# Nanobody design against a Streptosporangiaceae PadR protein

The target is a transcription regulator PadR N-terminal domain-containing protein from Streptosporangiaceae.

Target sequence: MSRGLRMTLATQAVLKVFLDDLSASRYGFDIAREAGLATGSLYPILARLEQAGWVESFWEDQESTELGRPRRRYYRLTEDGACQARSAIEAALRRTTPRSWFPARGSIG

Starting nanobody (both chains are numbered sequentially): QVQLQESGGGLVQPGGSLRLSCAASGTSIRYSLMGWYRQAPGKERELVASIDSRGDTTYAESVEGRFTISRDNVKNTLYLQMNSLKPEDTAMYYCRDGVRSSWGQGTQVTVSS

Here is the predicted structure of the unmutated complex.
């Protein structure tokens, strides 16, 4: 049950990376780069998102000797997380984009 | 749900070429660790080639210089170009998403005169 998750600008940036492609599982370094964050800022956000059930993670299942490097951890939005992230981003935009500024042809009616 | 569908296998003469394809859904192969494995009768499944999110590749020694792994991010499709095929390359070839731990159903490659 996710409660108290704050929608800081950094958290929104991370969520936007995931929302760009819901099918992607992304390596943490790649998330940091795309979100414009230092890795030290990223991992506390990922931990909070995973605790809230919005994000899940996976380790590479090939052996380090086959890869020639340590195994990496990847992250993706859960189904609940995708829904919650969209709602949270939309709510943040409403504070700066009034609903009525898109009144198009329907305003005269 | 990750689904991987291989195609492109068949019967080919020694020295010939084949290109295997793996169409993926439920995963974006651009950002994952993707691989081709093979299993010959009576043998264990072995890694043939892999490509990671950064484009770094690995190859089994037995295929290096002959096989090339690649991907098309627009089609979300993984490829294995197999050149200079030998009878010992005869196997069922499998596509794998090594982050989601998902396998395709396999495509048979048979190298015989």
């Amino acid at each position: 049950m996710s409660r108290g998750l704050r929608m800081t600008l950094a958290t929104q940036a991370v969520l936007k990376v995931f929302l760009d492609d819901l099918s992607a599982s992304r390596y943490g370094f790649d998330i940091a780069r795309e979100a414009g964050l230092a890795t030290g800022s990223l991992y506390p956000i990922l931990a909070r998102l995973e605790q809230a059930g919005w994000v899940e993670s996976f380790w590479e299942d090939q052996e380090s000797t086959e890869l020639g490097r340590p195994r990496r951890r990847y992250y993706r939005l859960t189904e609940d997380g995708a829904c919650q992230a969209r709602s949270a981003i939309e709510a943040a935009l409403r504070r700066t984009t009034p609903r009525s500024w898109f009144p198009a042809r329907g305003s005269i009616g | 749900q990750v689904q991987l569908q291989e195609s492109g296998g068949g019967l080919v003469q020694p020295g010939g070429s084949l290109r295997l394809s793996c169409a993926a859904s439920g995963t974006s192969i651009r950002y994952s660790l993707m691989g081709w494995y093979r299993q010959a009768p009576g043998k264990e499944r072995e890694l043939v080639a892999s490509i990671d999110s950064r484009g770094d590749t690995t190859y089994a020694e037995s295929v290096e210089g002959r096989f090339t792994i690649s991907r098309d991010n627009v089609k979300n499709t993984l490829y294995l170009q197999m050149n200079s095929l030998k009878p010992e390359d005869t196997a069922m070839y499998y596509c794998r998403d090594g982050v989601r731990s998902s396998w395709g159903q396999g495509t048979q490659v048979t190298v015989s005169s």

Every structure and effect on binding described here comes from computation, not experiment.

## The CDR loops around target S23 and D61

Predicted affinity for the target after R54M+G98H+V99T is greatly reduced. In the reference, so far the starting design, CDR2's R54 sits near the like charges of target R33 and R72. In CDR3, G98 forms a backbone hydrogen bond with target D61, and V99 rests against target Y74. The candidate has no reliable pose, so its contacts cannot be read. Putting a hydroxyl on that nonpolar contact is one possible cost.

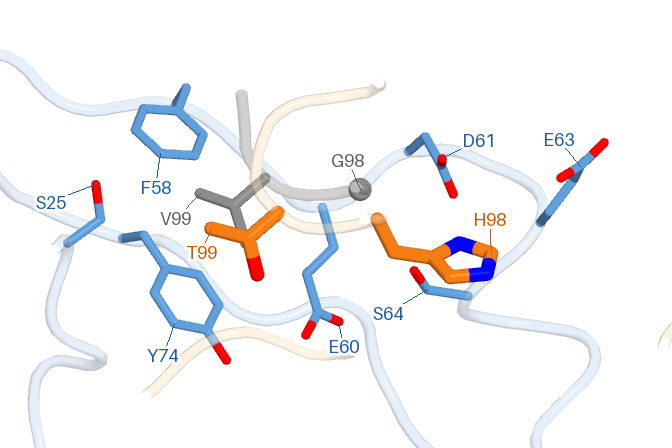
G98H and V99T near target D61 and Y74, with old side chains gray, new ones orange and target residues blue. These views use one predicted model apiece and draw its polar contacts as dashes; the text goes by what most predictions agree on, which may be fewer bonds.

The computed effect of T27S+S28T+S50A on binding is strongly negative. T27 in CDR1 and S50 in CDR2 only graze the target, whereas S28 hydrogen-bonds to target D21 and the S23 backbone and lies against A24. No dependable complex emerges. Threonine's extra methyl may crowd position 28, but the three swaps cannot be separated.

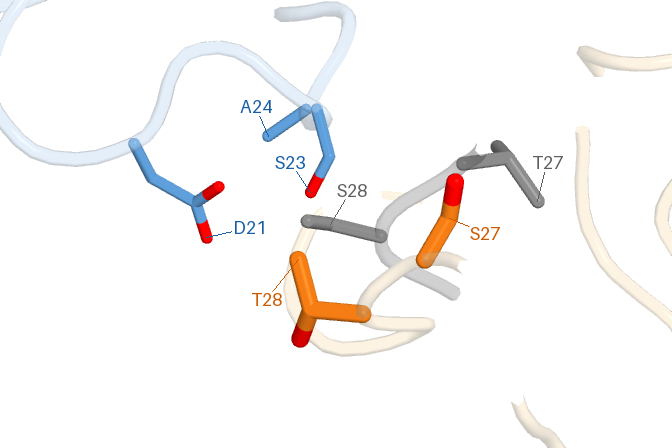
S28T and T27S beside target D21, S23 and A24.

If R54Q+D56S+G98R is made, the binder is predicted to bind the target better. R98 keeps the backbone bond to target D61 and adds packing and a salt bridge there. Q54 removes a positive charge from beside target R33 and R72, while position 56 has no steady contact before or after. Binder Y31 also gains a hydrogen bond and packing with target E34. Better charge matching is a plausible explanation, though no single swap can take the credit. This candidate becomes the reference.

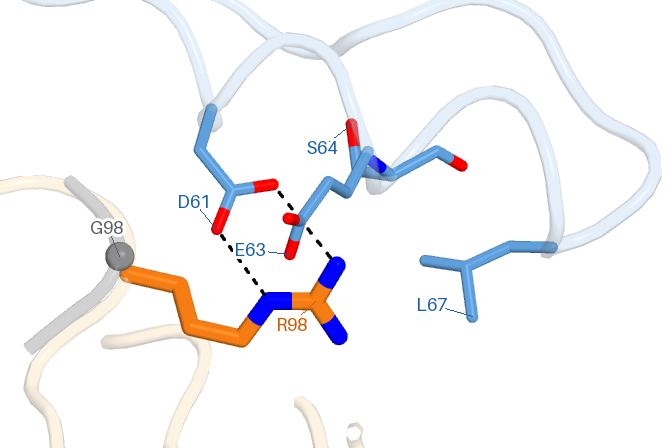
G98R with target D61, E63, S64 and L67.

The S32R+R96V+R98K mutant has sharply diminished predicted binding. In the reference, CDR3's R96 and R98 both form salt bridges with target D61, and CDR1's S32 brushes target S25 and Y74. Valine cannot form a salt bridge, lysine offers fewer hydrogen-bonding options than arginine, and arginine at 32 needs far more room. Any of these could matter, as the model finds no convincing placement.

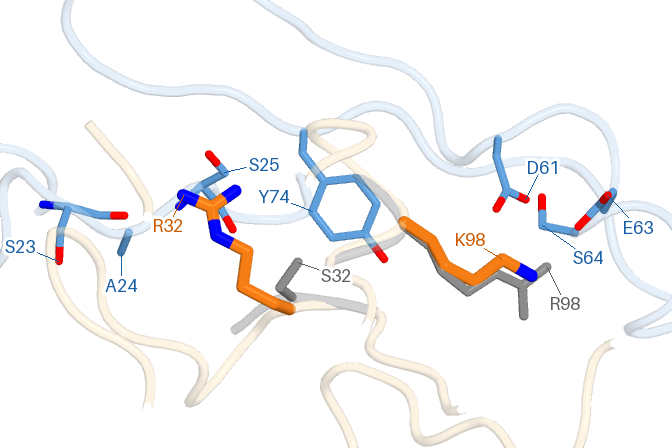
R98K and S32R laid onto the earlier design's pose, near target S25, D61 and Y74.

After G26V+S28Y+V99T, modelled affinity falls steeply. CDR1's G26 just reaches target S23, S28 hydrogen-bonds to target D21 and S23, and V99 sits against target F58 and Y74. The candidate's pose is too uncertain to interpret. It adds bulk at two small CDR1 positions and again puts a polar group against aromatic rings, either of which may be costly.

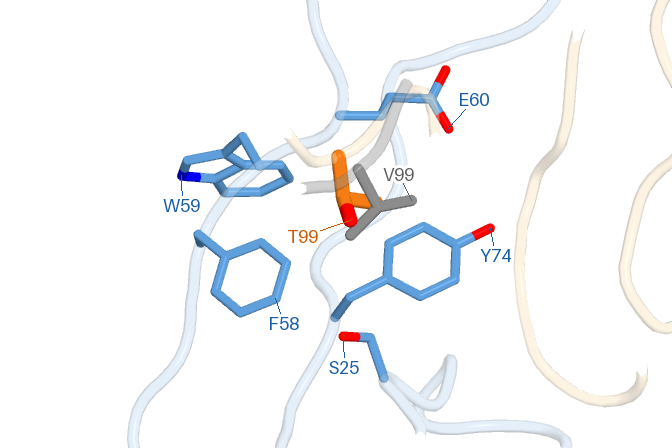
V99T beside target F58, E60 and Y74.

## CDR1 and the target's D21–R26 loop

S32T has a positive predicted effect on binding. Threonine makes the same light contact with target S25 and Y74 as serine. Meanwhile, binder S28 loses its backbone bond to target S23, and binder Y31 loses its contacts with target E34. The contacts do not explain the gain, although a branched side chain might steady the loop. The swap is carried into the reference.

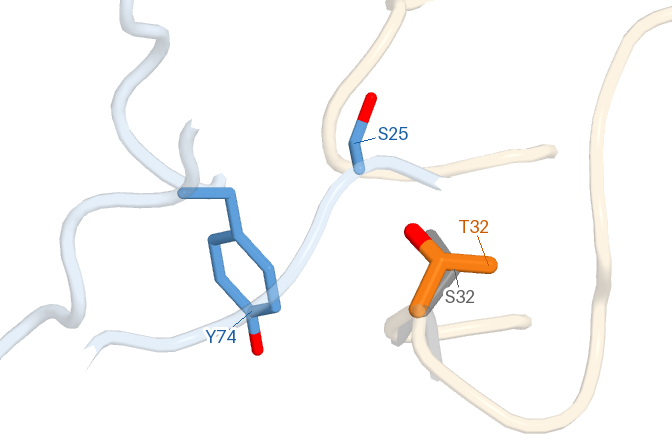
S32T next to target S25 and Y74.

With Y31D+S53G+R98E, the binder is expected to bind much worse. In the reference, Y31 lies against target A24 and R26, CDR2's S53 hydrogen-bonds to target D30, and R98 now pairs with both target D61 and E66. The variant has no trustworthy pose. Glutamate at 98 would face two acids, glycine lacks the hydroxyl that serves target D30, and aspartate offers little packing surface.

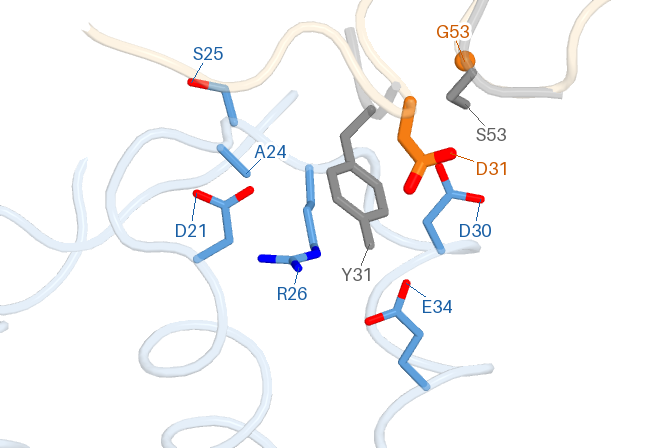
Y31D and S53G laid onto the earlier design's pose, near target A24, R26 and D30.

For the G26R+S28Y+R96K mutant, computed binding is greatly diminished. Two large side chains replace G26 and S28 beside target S23, and lysine replaces an arginine paired with target D61. The model cannot place this candidate with confidence. S28Y has now appeared in two large losses, which suggests limited room there, though neither isolates it.

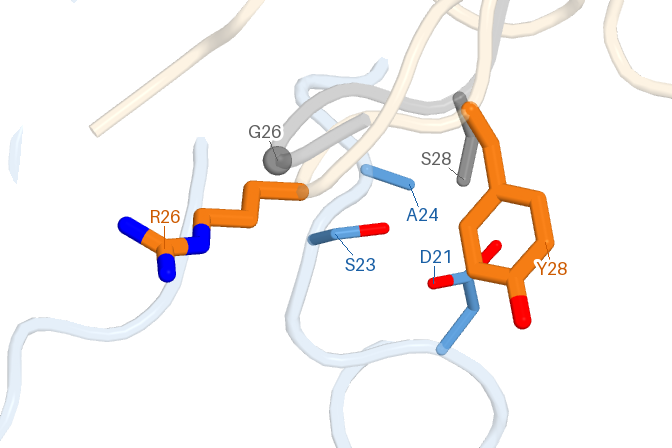
S28Y and G26R laid onto the earlier design's pose, with target D21, S23 and A24.

## CDR2, CDR3 and the target's F58–R76 stretch

Predicted affinity after T27S+T58R+R98G is much reduced. G98 retains the backbone bond to target D61 but gives up the packing and both salt bridges. CDR2's T58 rests on target E66 and L67, whereas R58 bonds to the backbone of target L67 and G68 and presses against the like charge of R69. S27 gains a hydrogen bond to target S23, while neighboring S28 loses its contacts. The new bonds probably fail to make up for poorer charge matching.

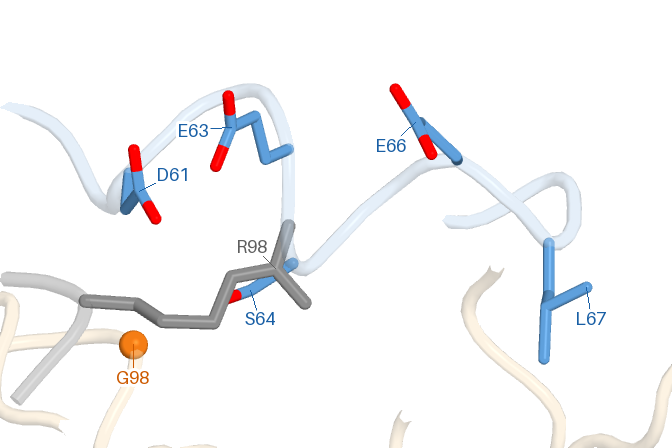
R98G with target D61, E63, E66 and L67.

The modelled effect of T27I+T58R+R96I is heavily negative. I27 grazes target S23 just as threonine does. R58 again sits against target R69, leaving the contacts T58 makes with E66 and L67, and I96 has no lasting contact in place of the salt bridge to target D61. Framework Y37 and L47 gain packing on target E63, but a lost charge pair and an added repulsion likely outweigh it.

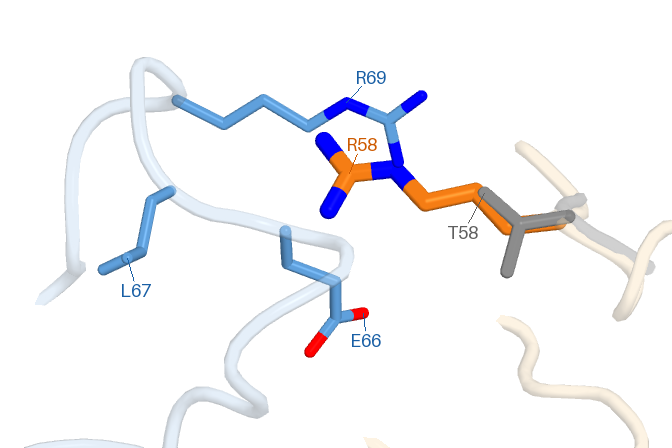
T58R near target E66, L67 and R69.

If R100L is made, the binder is predicted to bind far worse. CDR3's R100 lies close to target R76, an apparently unfavorable pairing, but it also packs against target F58. With leucine, no credible pose is found. Because this is a single swap, the loss belongs to position 100. Arginine's long side chain may fit against the ring in a way leucine cannot, so a nearby like charge is not reason enough to remove it.

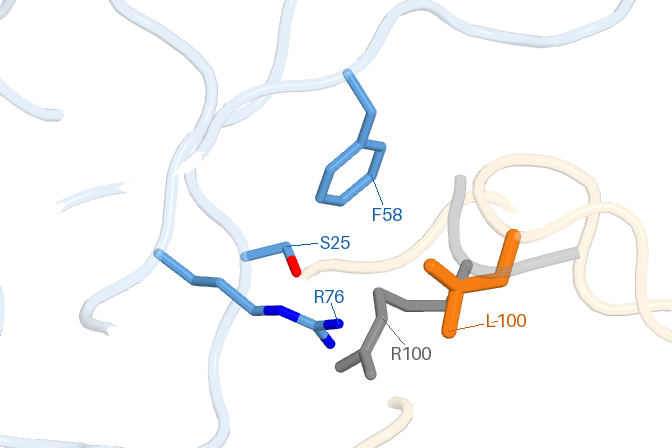
R100L with target S25, F58 and R76.

The CDR2 mutant D52H+S53R+T58R shows severely diminished binding in the model. In the reference, D52 forms salt bridges with target R69 and R72, S53 bonds to target D30, and T58 touches target E66 and L67. The candidate's placement is unresolved. Removing an acid and adding two arginines probably suits this basic patch poorly, even with target D30 nearby.

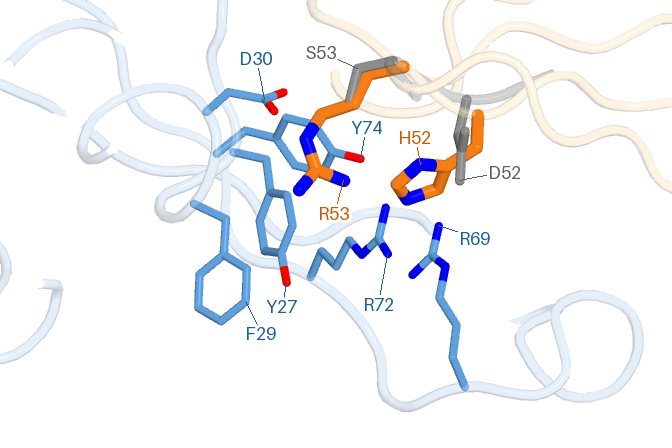
S53R and D52H laid onto the earlier design's pose, near target D30, R69 and R72.

Expected affinity after Y31W+D52T+Q54R drops sharply. W31 keeps tyrosine's contacts with target A24 and R26 and extends to D30 and E34. T52, however, only skims target R69 and R72, where aspartate forms salt bridges. R54 trades glutamine's hydrogen bond to target R72 for a salt bridge with D30, close to the like charge of R33. Binder T58 also loses contact with target E66. The lost acid at 52 is a likely contributor.

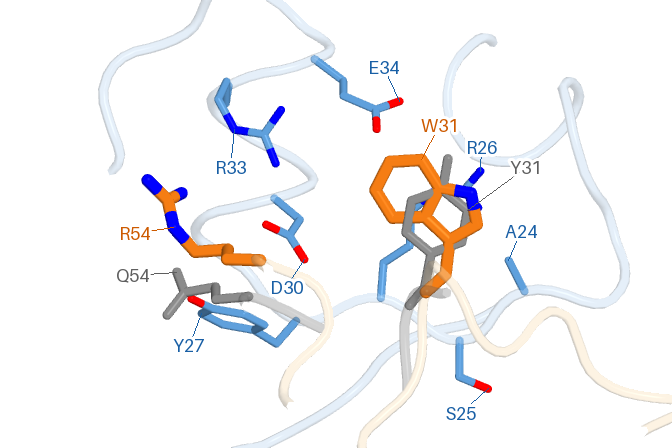
Y31W and Q54R near target R26, D30, R33 and E34.

The predicted effect of S56D+R98L+R100L is strongly negative. The nanobody also adopts a different pose. L98 leaves target D61 and E66 and just brushes target L93 and W101, while L100 moves from target F58 to K16 and L19. Position 56 still makes no steady contact. Together with the lone R100L swap, this suggests that the CDR3 arginines help hold the nanobody at its original site.

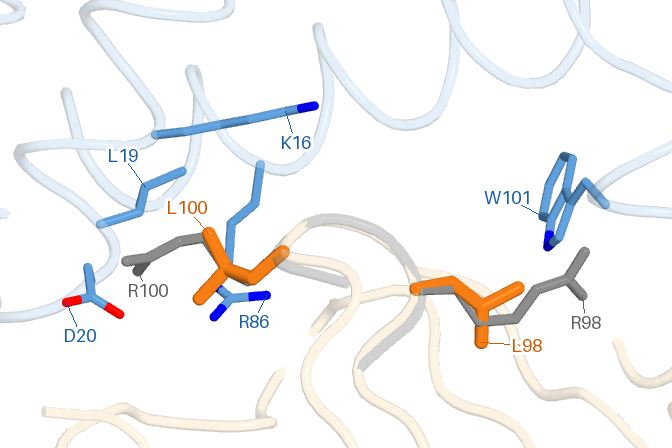
R98L and R100L, with the old binder laid onto the new pose, near target K16, L19 and W101.

If S50K is made, computed binding becomes much worse. CDR2's S50 makes only light contact with target E66 and L67. Lysine gains a salt bridge with target E66 but comes close to R69. Binder D52 loses its salt bridge to that arginine, and framework L47 loses its packing on target E66. A long, positive side chain here seems to disturb its neighbors more than the new salt bridge repays.

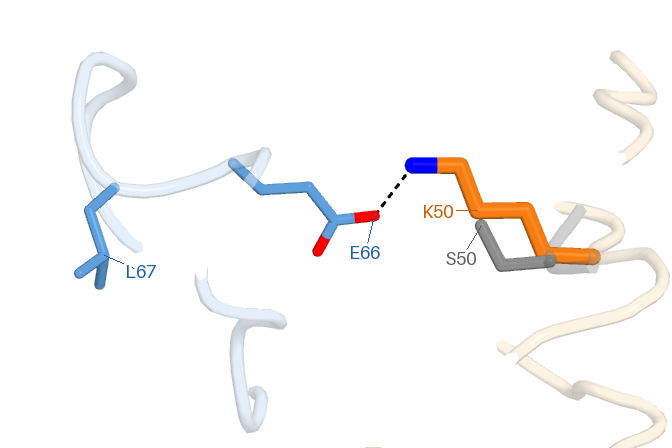
S50K beside target E66 and L67.

## Binder position 31 and target A24–R26

The Y31L+T32N+S53G mutant has much weaker predicted binding. It replaces the ring resting on target A24 and R26, changes the threonine near target S25 and Y74, and removes the hydroxyl bonded to target D30. No well-defined complex results. This is the second large loss to include S53G, but both also change position 31, so the cause stays open.

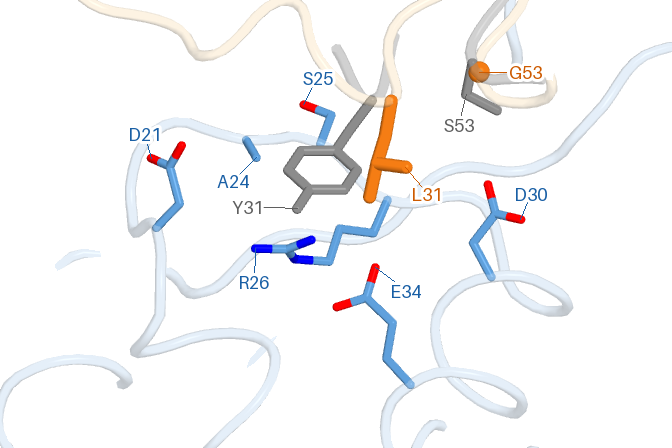
Y31L and S53G near target A24, R26 and D30.

Predicted affinity after I29V+Y31T+S101K is improved. T31 keeps the packing on target A24 and R26 and adds a hydrogen bond to the S25 backbone. In CDR3, S101 has no steady contact in the reference, whereas K101 bonds to the backbone of target W59 and lies against D61. Position 29 has no steady contact with either side chain.

Elsewhere, binder Y37 and L47 gain packing on target E63. Binder S28 loses its hydrogen bonds, T58 loses contact with target E66, and binder R30 approaches the like charge of target R26. The new bonds to the target backbone may explain the gain, though the swaps are not tested separately. The candidate becomes the reference.

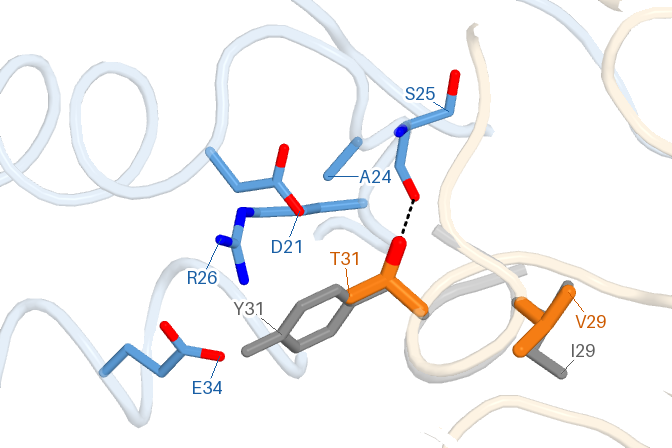
Y31T and I29V near target A24, S25 and R26.

## The resulting interface

The best design overall carries I29V+Y31T+S32T+R54Q+D56S+G98R+S101K. It is predicted to bind far better than the start, with a confidently modelled interface.

Final sequence: QVQLQESGGGLVQPGGSLRLSCAASGTSVRTTLMGWYRQAPGKERELVASIDSQGSTTYAESVEGRFTISRDNVKNTLYLQMNSLKPEDTAMYYCRDRVRKSWGQGTQVTVSS

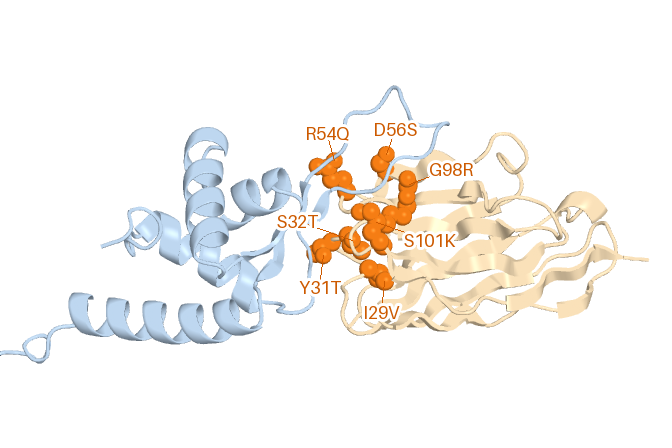
The final complex, with the target pale blue, the binder pale orange and side chains that differ from the start as orange spheres.

## What the target wants

The predictions favor a positively charged CDR3 against the target's acidic loop. Binder R96 and R98 pair with target D61, R98 also reaches E66, and K101 bonds to the W59 backbone. Next to them, nonpolar V99 and long R100 cover target F58, with V99 also on Y74. Framework Y37 and L47 meet target E63.

In CDR2, they favor an acid at 52 for target R72, a small hydroxyl at 53 for target D30, and neutral residues at 50, 54 and 58. In CDR1, they favor compact side chains: serine at 28 against target A24, and threonine at 31 and 32 beside target S25.

The predictions disfavor added positive charge near target R69, bulk at binder 26 and 28, and loss of the CDR3 arginines. Only the gain from S32T and the losses from R100L and S50K rest on single swaps; the other preferences are inferred from combinations.